Client: The target is Vibrio preprotein translocase subunit SecA, at a mostly helical site that mixes oily methionines and leucines with glutamines and charged side chains. How can a binder cover the greasy parts without stranding polar groups away from water?

The target sequence is: MSYQLLDIAGLPASESVLFIEGAMLAANMTCHPLPPETWHPLLFGSLDDHAEKLILTHYQSQYDVLAQPEHAFYAMFAQFSTEEIADFAEGFMTVWPLIEAGWLEASVSDGTHRMLQGLLTTWMLVIDEEQTHQQMRQAGLTELPSYDEMVPNLPWMIQEVFASADAVLTGGQGNRLNPYKTVSRNDPCPCGSGKKFKHCCLN

The starting 75-residue minibinder is: SIWLILKVILLFFIKDEEQAEKTLERVLKEAKEEGKTDYVIRILERLAEKEVKSGGNPSAEIILRRLREYKERNR

Folding the sequences together gives this model.
């Protein structure tokens, strides 16, 4: 099955689906554990259990597609209109303050640090190129990247930043949504079988 | 606002001391108007410390010094 945007029909969405997709991307780029209840109130009203399950299932699906060699996320992203990319970027920037401190504490390469700054700057170009350029000129910058120059780089920037965040969060083990990653081999299995983890779900 | 985030990022691209100080004062004023002074100061300190560790960014040391001065004036 190809990757698709969340179907927000019947959900108490307070933002567009593209805004939600971008917000979830920022949440999936966390370097620290980020409980979903910290970010989903920015995007939705009151959630019943069914709605919450749908939202969290999509959040996991986005992580899974970004973590796999197949990049169906980028095929979908390439079809976004200018307005859709702007909504996406606004969603991303809305969640960014929740993950920013984790990135600052993380031990990442200088290259990753620069890529992240480039990604954030590109979101601002996408949201409002003229205002972004005005801020750059006020800062004394003379070579001003354009929307058209930077947007084609978004898939690569997203891939690099996501891979770096995932490596930091998981210690290089790859799956932050593994409910068993803190369970010792000799602990009772979280499935409730009564068996040790090593003799049940670890296998 | 998201525009405040951009201004924070751009601070660390500024090479000229006077421009870095002017931009920092604008960022701090805007942060105060939005009620986000503590958040912005924390982020600026962490970014500047990371940039100093990486080397080659003279604005980062200037920013750290001015933030310490700002915090002392506002005790």
């Amino acid at each position: 099955m190809s990757y698709q945007l969340l179907d927000i029909a019947g959900l108490p969405a307070s933002e567009s689906v593209l805004f939600i997709e971008g917000a979830m991307l920022a949440a999936n780029m966390t370097c620290h554990p980020l409980p979903p209840e910290t970010w989903h109130p920015l995007l939705f009203g009151s959630l019943d259990d069914h709605a919450e399950k749908l939202i969290l299932t999509h959040y996991q699906s986005q992580y899974d597609v970004l973590a796999q060699p197949e990049h169906a996320f980028y095929a979908m992203f390439a079809q976004f209109s200018t307005e859709e990319i702007a909504d996406f970027a606004e969603g991303f920037m809305t969640v960014w303050p929740l993950i920013e401190a984790g990135w600052l504490e993380a031990s990442v390469s200088d290259g990753t640090h620069r890529m992240l700054q480039g990604l954030l700057t590109t979101w601002m170009l996408v949201i409002d190129e003229e205002q972004t350029h005005q801020q750059m000129r006020q800062a004394g910058l003379t070579e001003l990247p354009s929307y058209d120059e930077m947007v084609p780089n978004l898939p690569w920037m997203i891939q690099e930043v996501f891979a770096s965040a995932d490596a930091v969060l998981t210690g290089g083990q790859g799956n932050r949504l593994n409910p068993y990653k803190t369970v010792s081999r000799n602990d009772p299995c979280p499935c409730g079988s009564g068996k040790k983890f090593k003799h049940c779900c670890l296998n | 606002s998201i525009w405040l985030i951009l201004k924070v990022i751009l601070l660390f691209f500024i090479k000229d001391e006077e421009q870095a100080e002017k931009t920092l004062e604008r960022v701090l004023k805007e942060a105060k108007e939005e009620g986000k002074t503590d958040y912005v100061i924390r982020i600026l300190e962490r970014l500047a410390e990371k940039e100093v560790k990486s080397g080659g960014n003279p604005s980062a040391e200037i920013i750290l010094r001015r933030l310490r001065e700002y915090k002392e004036r506002n005790r």

Consultant: The binder lays its first helix along target Met93, Leu120, Met124 and Gln135, and its third against target Glu100, Leu104 and His113. All structures and outcomes here are computed, so experiments might tell a different story.

Client: What happens with binder Leu6 to Glu?

Consultant: It is a large predicted loss. Leu6, in the first helix, rests against target Met124, Thr132 and Gln135, whereas the variant has no reliable bound arrangement. Burying a carboxylate there probably costs too much.

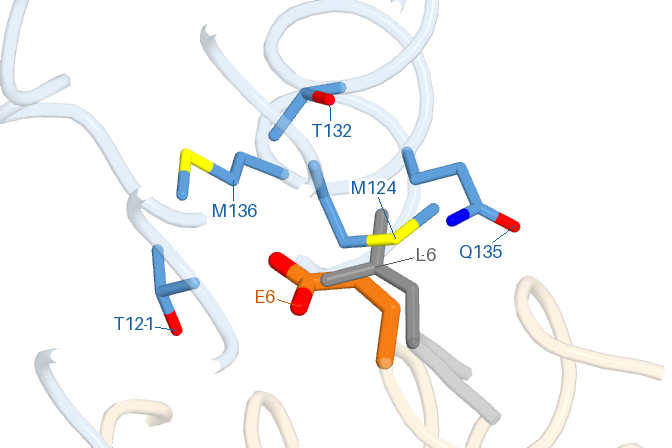
Leu6 to Glu, with the old side chain gray, the new one orange, and target residues including Met124, Thr132 and Gln135 blue. In every panel, a dashed line is a polar contact in that particular model; the text goes by what most predictions agree on, which may be fewer bonds.

Client: And Phe13 to Tyr with Arg26 to Tyr?

Consultant: Predicted binding is about the same, so the starting design remains the incumbent. In the first helix, Tyr13 keeps phenylalanine's contact with target Leu141 and adds a hydrogen bond to target Gln117. Position 26, in the second helix, makes no lasting contact with either side chain.

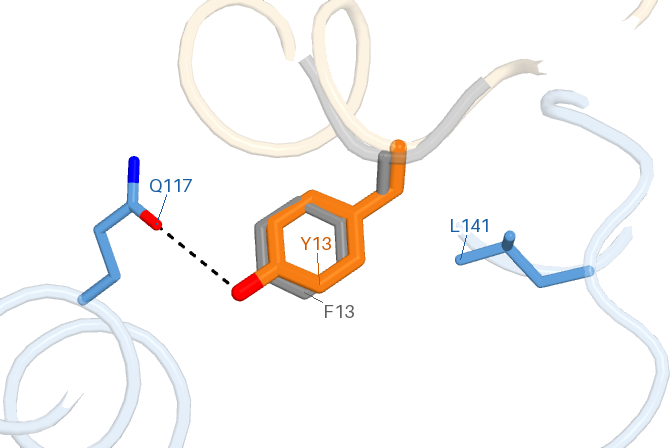
Phe13 to Tyr, beside target Gln117 and Leu141.

Client: What about Phe13 to Trp with Lys50 to Tyr?

Consultant: That variant is a far poorer predicted binder. Trp13 reaches target Thr121 and Met136 as well as Leu141. In the third helix, Tyr50 keeps lysine's hydrogen bond to the target Ala106 backbone and adds one to target His113, but leaves target Leu104. The bulkier rings may fit awkwardly, though neither can be blamed separately.

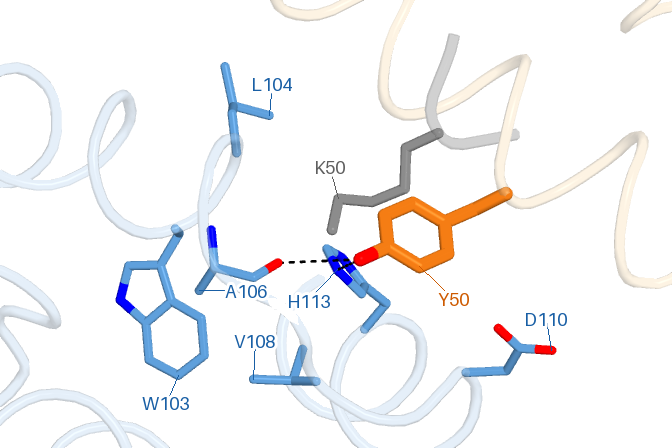
Lys50 to Tyr, near target Leu104, Ala106 and His113.

Client: How does Phe13 to Met fare with Arg46 to Lys?

Consultant: It outperforms the starting design in silico and becomes the incumbent. Met13 still meets target Leu141. In the third helix, Lys46 lies against target Leu104, where arginine also touches target Glu105. Flexible methionine may settle more easily than a ring, but the contacts neither explain the gain nor assign it to one substitution.

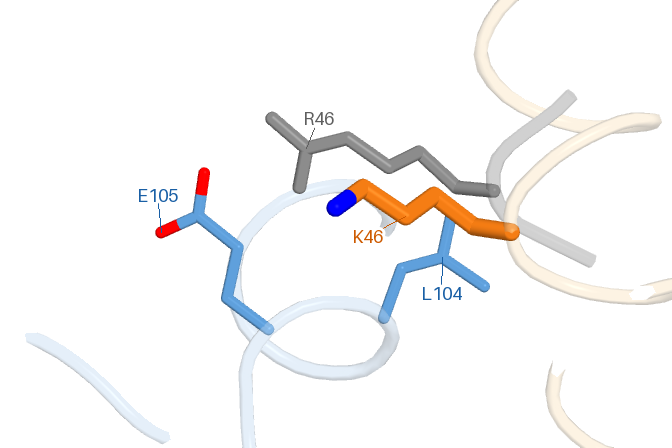
Arg46 to Lys, beside target Leu104 and Glu105.

Client: On that background, Trp3 to Asn with Lys50 to Gln?

Consultant: The predicted loss is large. In the incumbent's first helix, Trp3 spreads across target Met124, Asp128, Gln131 and Thr132, while Lys50 engages target Leu104 and the Ala106 backbone. With both shortened, the binder cannot be placed with confidence.

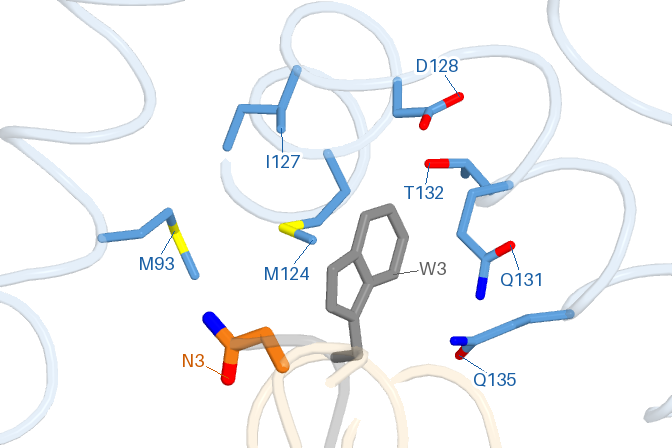
Trp3 to Asn, overlaid on the incumbent's pose near target Met124, Asp128 and Gln131.

Client: And Trp3 to Asn with Glu51 to Trp?

Consultant: This also underperforms badly in silico, with no dependable pose. Besides the Trp3 ring, it removes a third-helix glutamate that hydrogen-bonds to target His113. Asn3 is common to both variants, suggesting that the broad ring matters, although it is never changed alone.

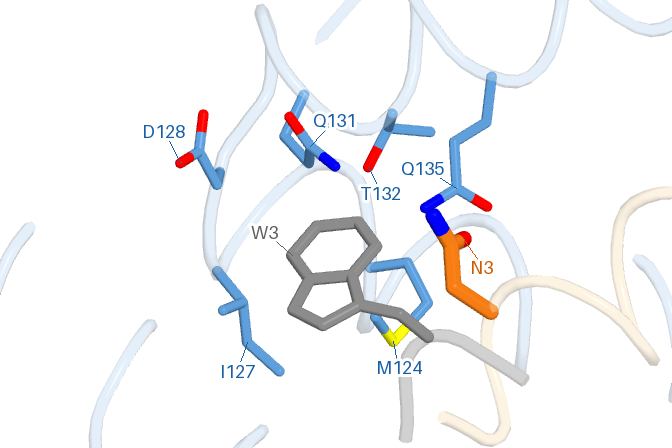
Trp3 to Asn, superimposed on the incumbent's pose beside target Met124, Gln131 and Thr132.

Client: What does Glu51 to His do?

Consultant: It gives a poorer predicted binder. The hydrogen bond to target His113 dwindles to a glancing contact between the histidines.

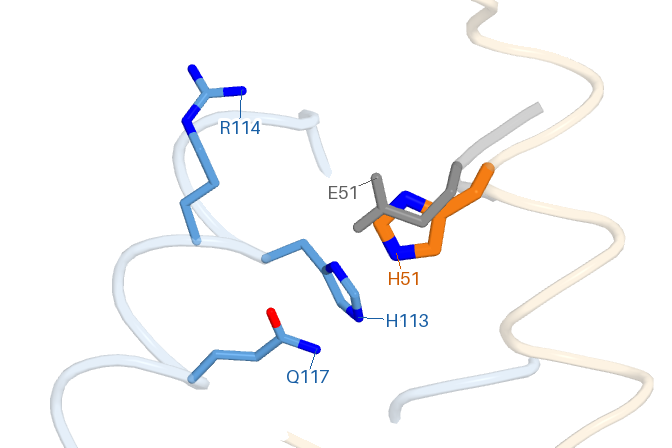
Glu51 to His, with target His113, Arg114 and Gln117.

Client: And Glu51 to Ser?

Consultant: There is essentially no predicted change, and Glu51 stays. Serine has no persistent target contact, so losing the hydrogen bond cannot by itself explain the histidine result. More likely, histidine's ring is unwelcome beside target His113 and Arg114.

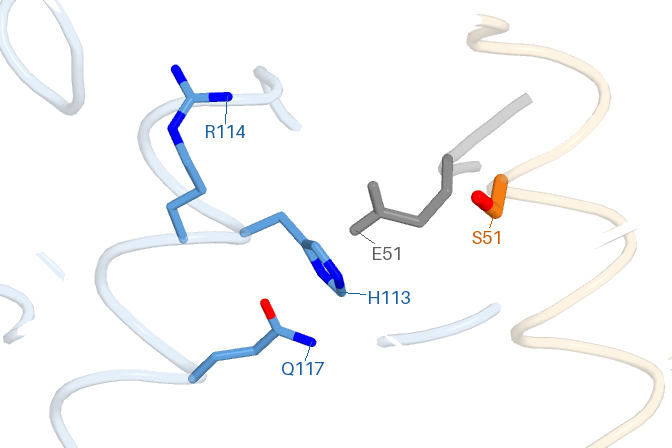
Glu51 to Ser, with target His113, Arg114 and Gln117.

Client: What about Lys50 to Arg?

Consultant: It ties with the incumbent in silico and is not kept. Arginine trades lysine's contacts with target Leu104 and Ala106 for a salt bridge to target Asp110 and packing against target His113. The two arrangements seem to be of similar worth.

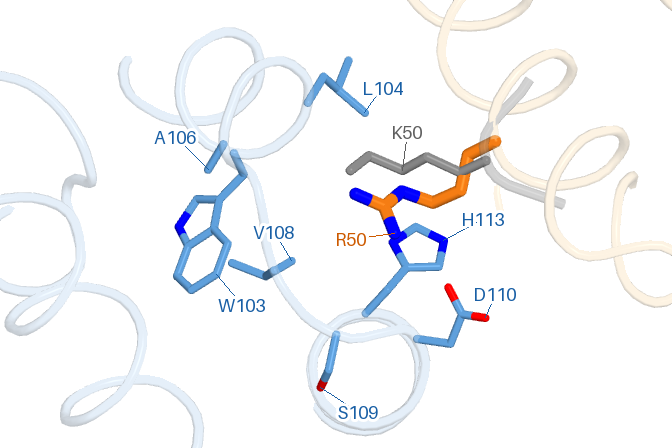
Lys50 to Arg, among target Leu104, Ala106, Asp110 and His113.

Client: How does Leu6 to His turn out?

Consultant: It is a much poorer predicted binder. His6 still touches target Met124 and hydrogen-bonds to target Gln135, but lacks leucine's packing against that glutamine and target Thr132. New contacts from binder Trp3, Ile5 and Lys50 do not compensate. Taken with the glutamate result, this suggests that position 6 needs a nonpolar side chain.

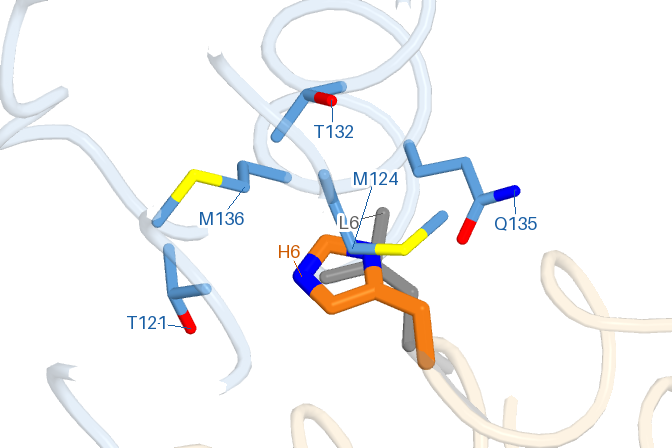
Leu6 to His, beside target Met124, Thr132 and Gln135.

Client: And Tyr39 to Glu?

Consultant: A large predicted loss follows. Tyr39, in the third helix, hydrogen-bonds to target Glu100, while the variant finds no convincing placement. Glutamate plausibly replaces a hydrogen-bond donor with a repelling charge, though losing the ring could also matter.

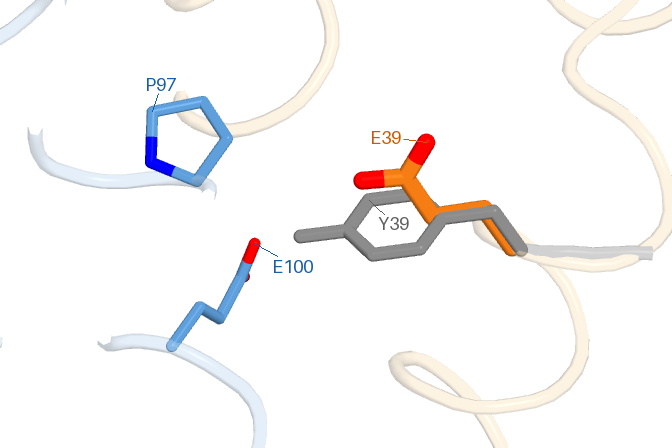
Tyr39 to Glu, overlaid on the incumbent's pose near target Pro97 and Glu100.

Client: What comes of Leu10 to Ile?

Consultant: It brings a predicted gain, making this variant the incumbent. Either isomer sits against target Gln135 and Met136 from the first helix. Elsewhere, binder Met13 gains target Met136 and binder Arg42 forms a salt bridge with target Glu105, while binder Trp3 loses target Thr132 and binder Gln19 loses its bond to the target Gln138 backbone. Branching closer to the backbone may subtly reseat the helix.

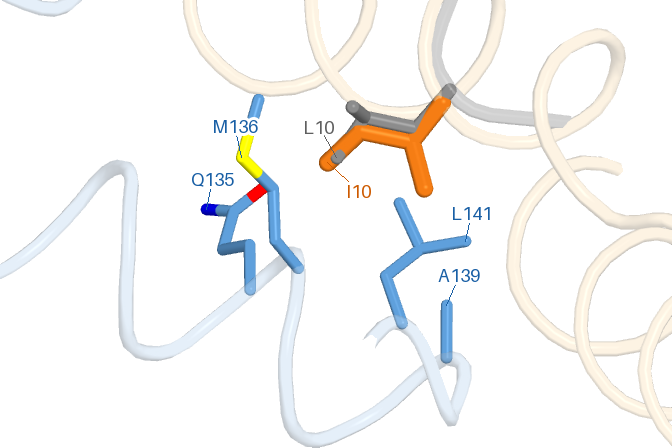
Leu10 to Ile, with target Gln135, Met136, Ala139 and Leu141.

Client: And Ile2 to Met?

Consultant: Predicted binding holds level, so Ile2 stays. Both side chains cover target Met93 and Met124 from the start of the first helix. Binder Lys7 loses its packing against target Gln135, and the binder's Arg42 salt bridge disappears, without evident cost.

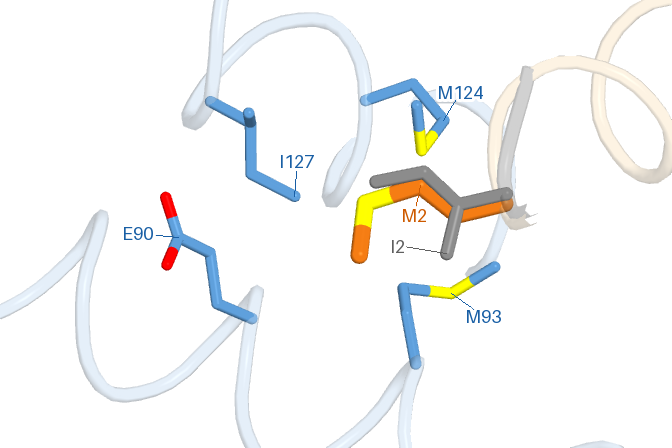
Ile2 to Met, near target Met93 and Met124.

Client: What about Ile2 to Phe with Lys50 to Arg?

Consultant: The pair is about even in silico, and neither is carried forward. Phe2 adds target Glu90, Thr94 and Ile127 to isoleucine's contacts. Arg50 exchanges target Leu104 and Ala106 for target His113 and a hydrogen bond to the target Val108 backbone. Binder Trp3 regains target Thr132, while binder Glu51 loses its bond to target His113. Touching more surface need not improve the prediction.

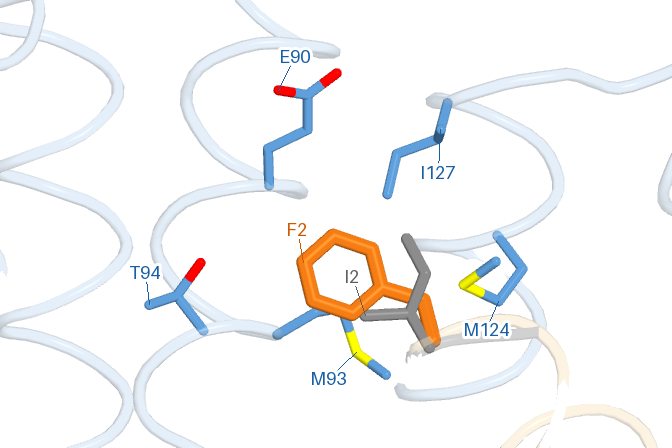
Ile2 to Phe, among target Glu90, Met93, Thr94, Met124 and Ile127.

Client: How does Thr23 to Tyr compare?

Consultant: It is neither a predicted gain nor a loss, and the incumbent stands. From the second helix, threonine only grazes target Ala139, whereas tyrosine rests against it. The binder's Arg42 salt bridge is lost. The added contact may be too peripheral to count for much.

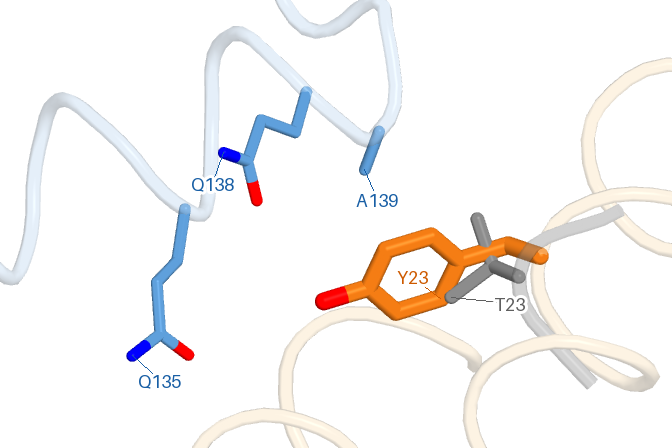
Thr23 to Tyr, beside target Gln135, Gln138 and Ala139.

Client: And Ile9 to Leu with Arg26 to His?

Consultant: That roughly matches the incumbent in silico without replacing it. In the first helix, Leu9 covers target Leu120 as isoleucine does. His26 gives up the packing and backbone hydrogen bond that Arg26 now makes with target Gln138, but binder Gln19 bonds to that backbone instead. Binder Met13 gains target Thr121, while the binder's Lys7 packing and Arg42 salt bridge drop away. These shifts may cancel.

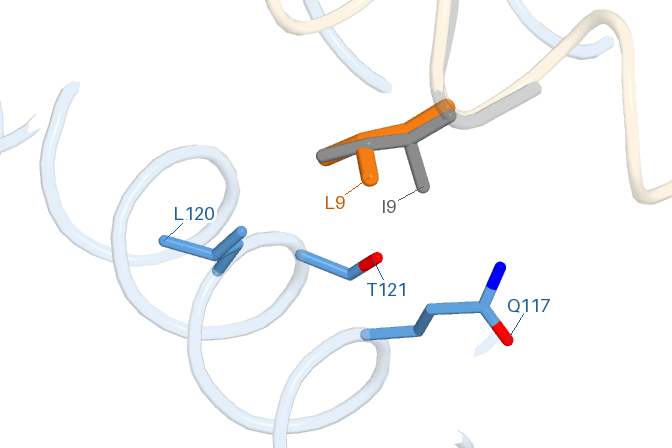
Ile9 to Leu, with target Gln117, Leu120 and Thr121.

Client: Which design is best overall?

Consultant: The one carrying Leu10 to Ile, Phe13 to Met and Arg46 to Lys. It is a far better predicted binder than the start, with a confidently modelled interface.

Its sequence is: SIWLILKVIILFMIKDEEQAEKTLERVLKEAKEEGKTDYVIRILEKLAEKEVKSGGNPSAEIILRRLREYKERNR

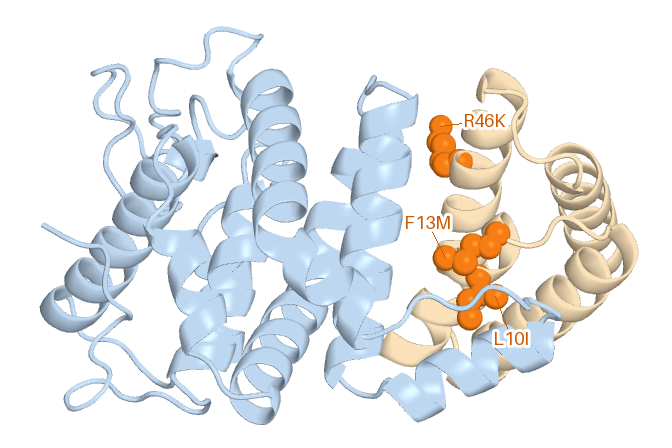
The final complex, with the target pale blue, the binder pale orange and the side chains that differ from the start as orange spheres.

Client: So what does this target want from a binder?

Consultant: The predictions favor a nonpolar face on the binder's first helix: Leu6 against target Met124, probably a broad ring at position 3, and Ile10 against target Gln135 and Met136. Binder Met13, on target Leu141, and binder Lys46, on target Leu104, are supported only as a pair. On the third helix, the predictions favor Tyr39 facing target Glu100 and accept lysine or arginine at position 50. Binder position 2 tolerates several hydrophobic shapes, and position 51 takes glutamate or serine.

They disfavor charged or polar side chains at binder position 6, an acid at 39 and histidine at 51. Asn3 and the combination of Trp13 with Tyr50 also look harmful, though that evidence comes from paired substitutions. Overall, they favor refining the hydrophobic fit over simply adding bulk or hydrogen bonds.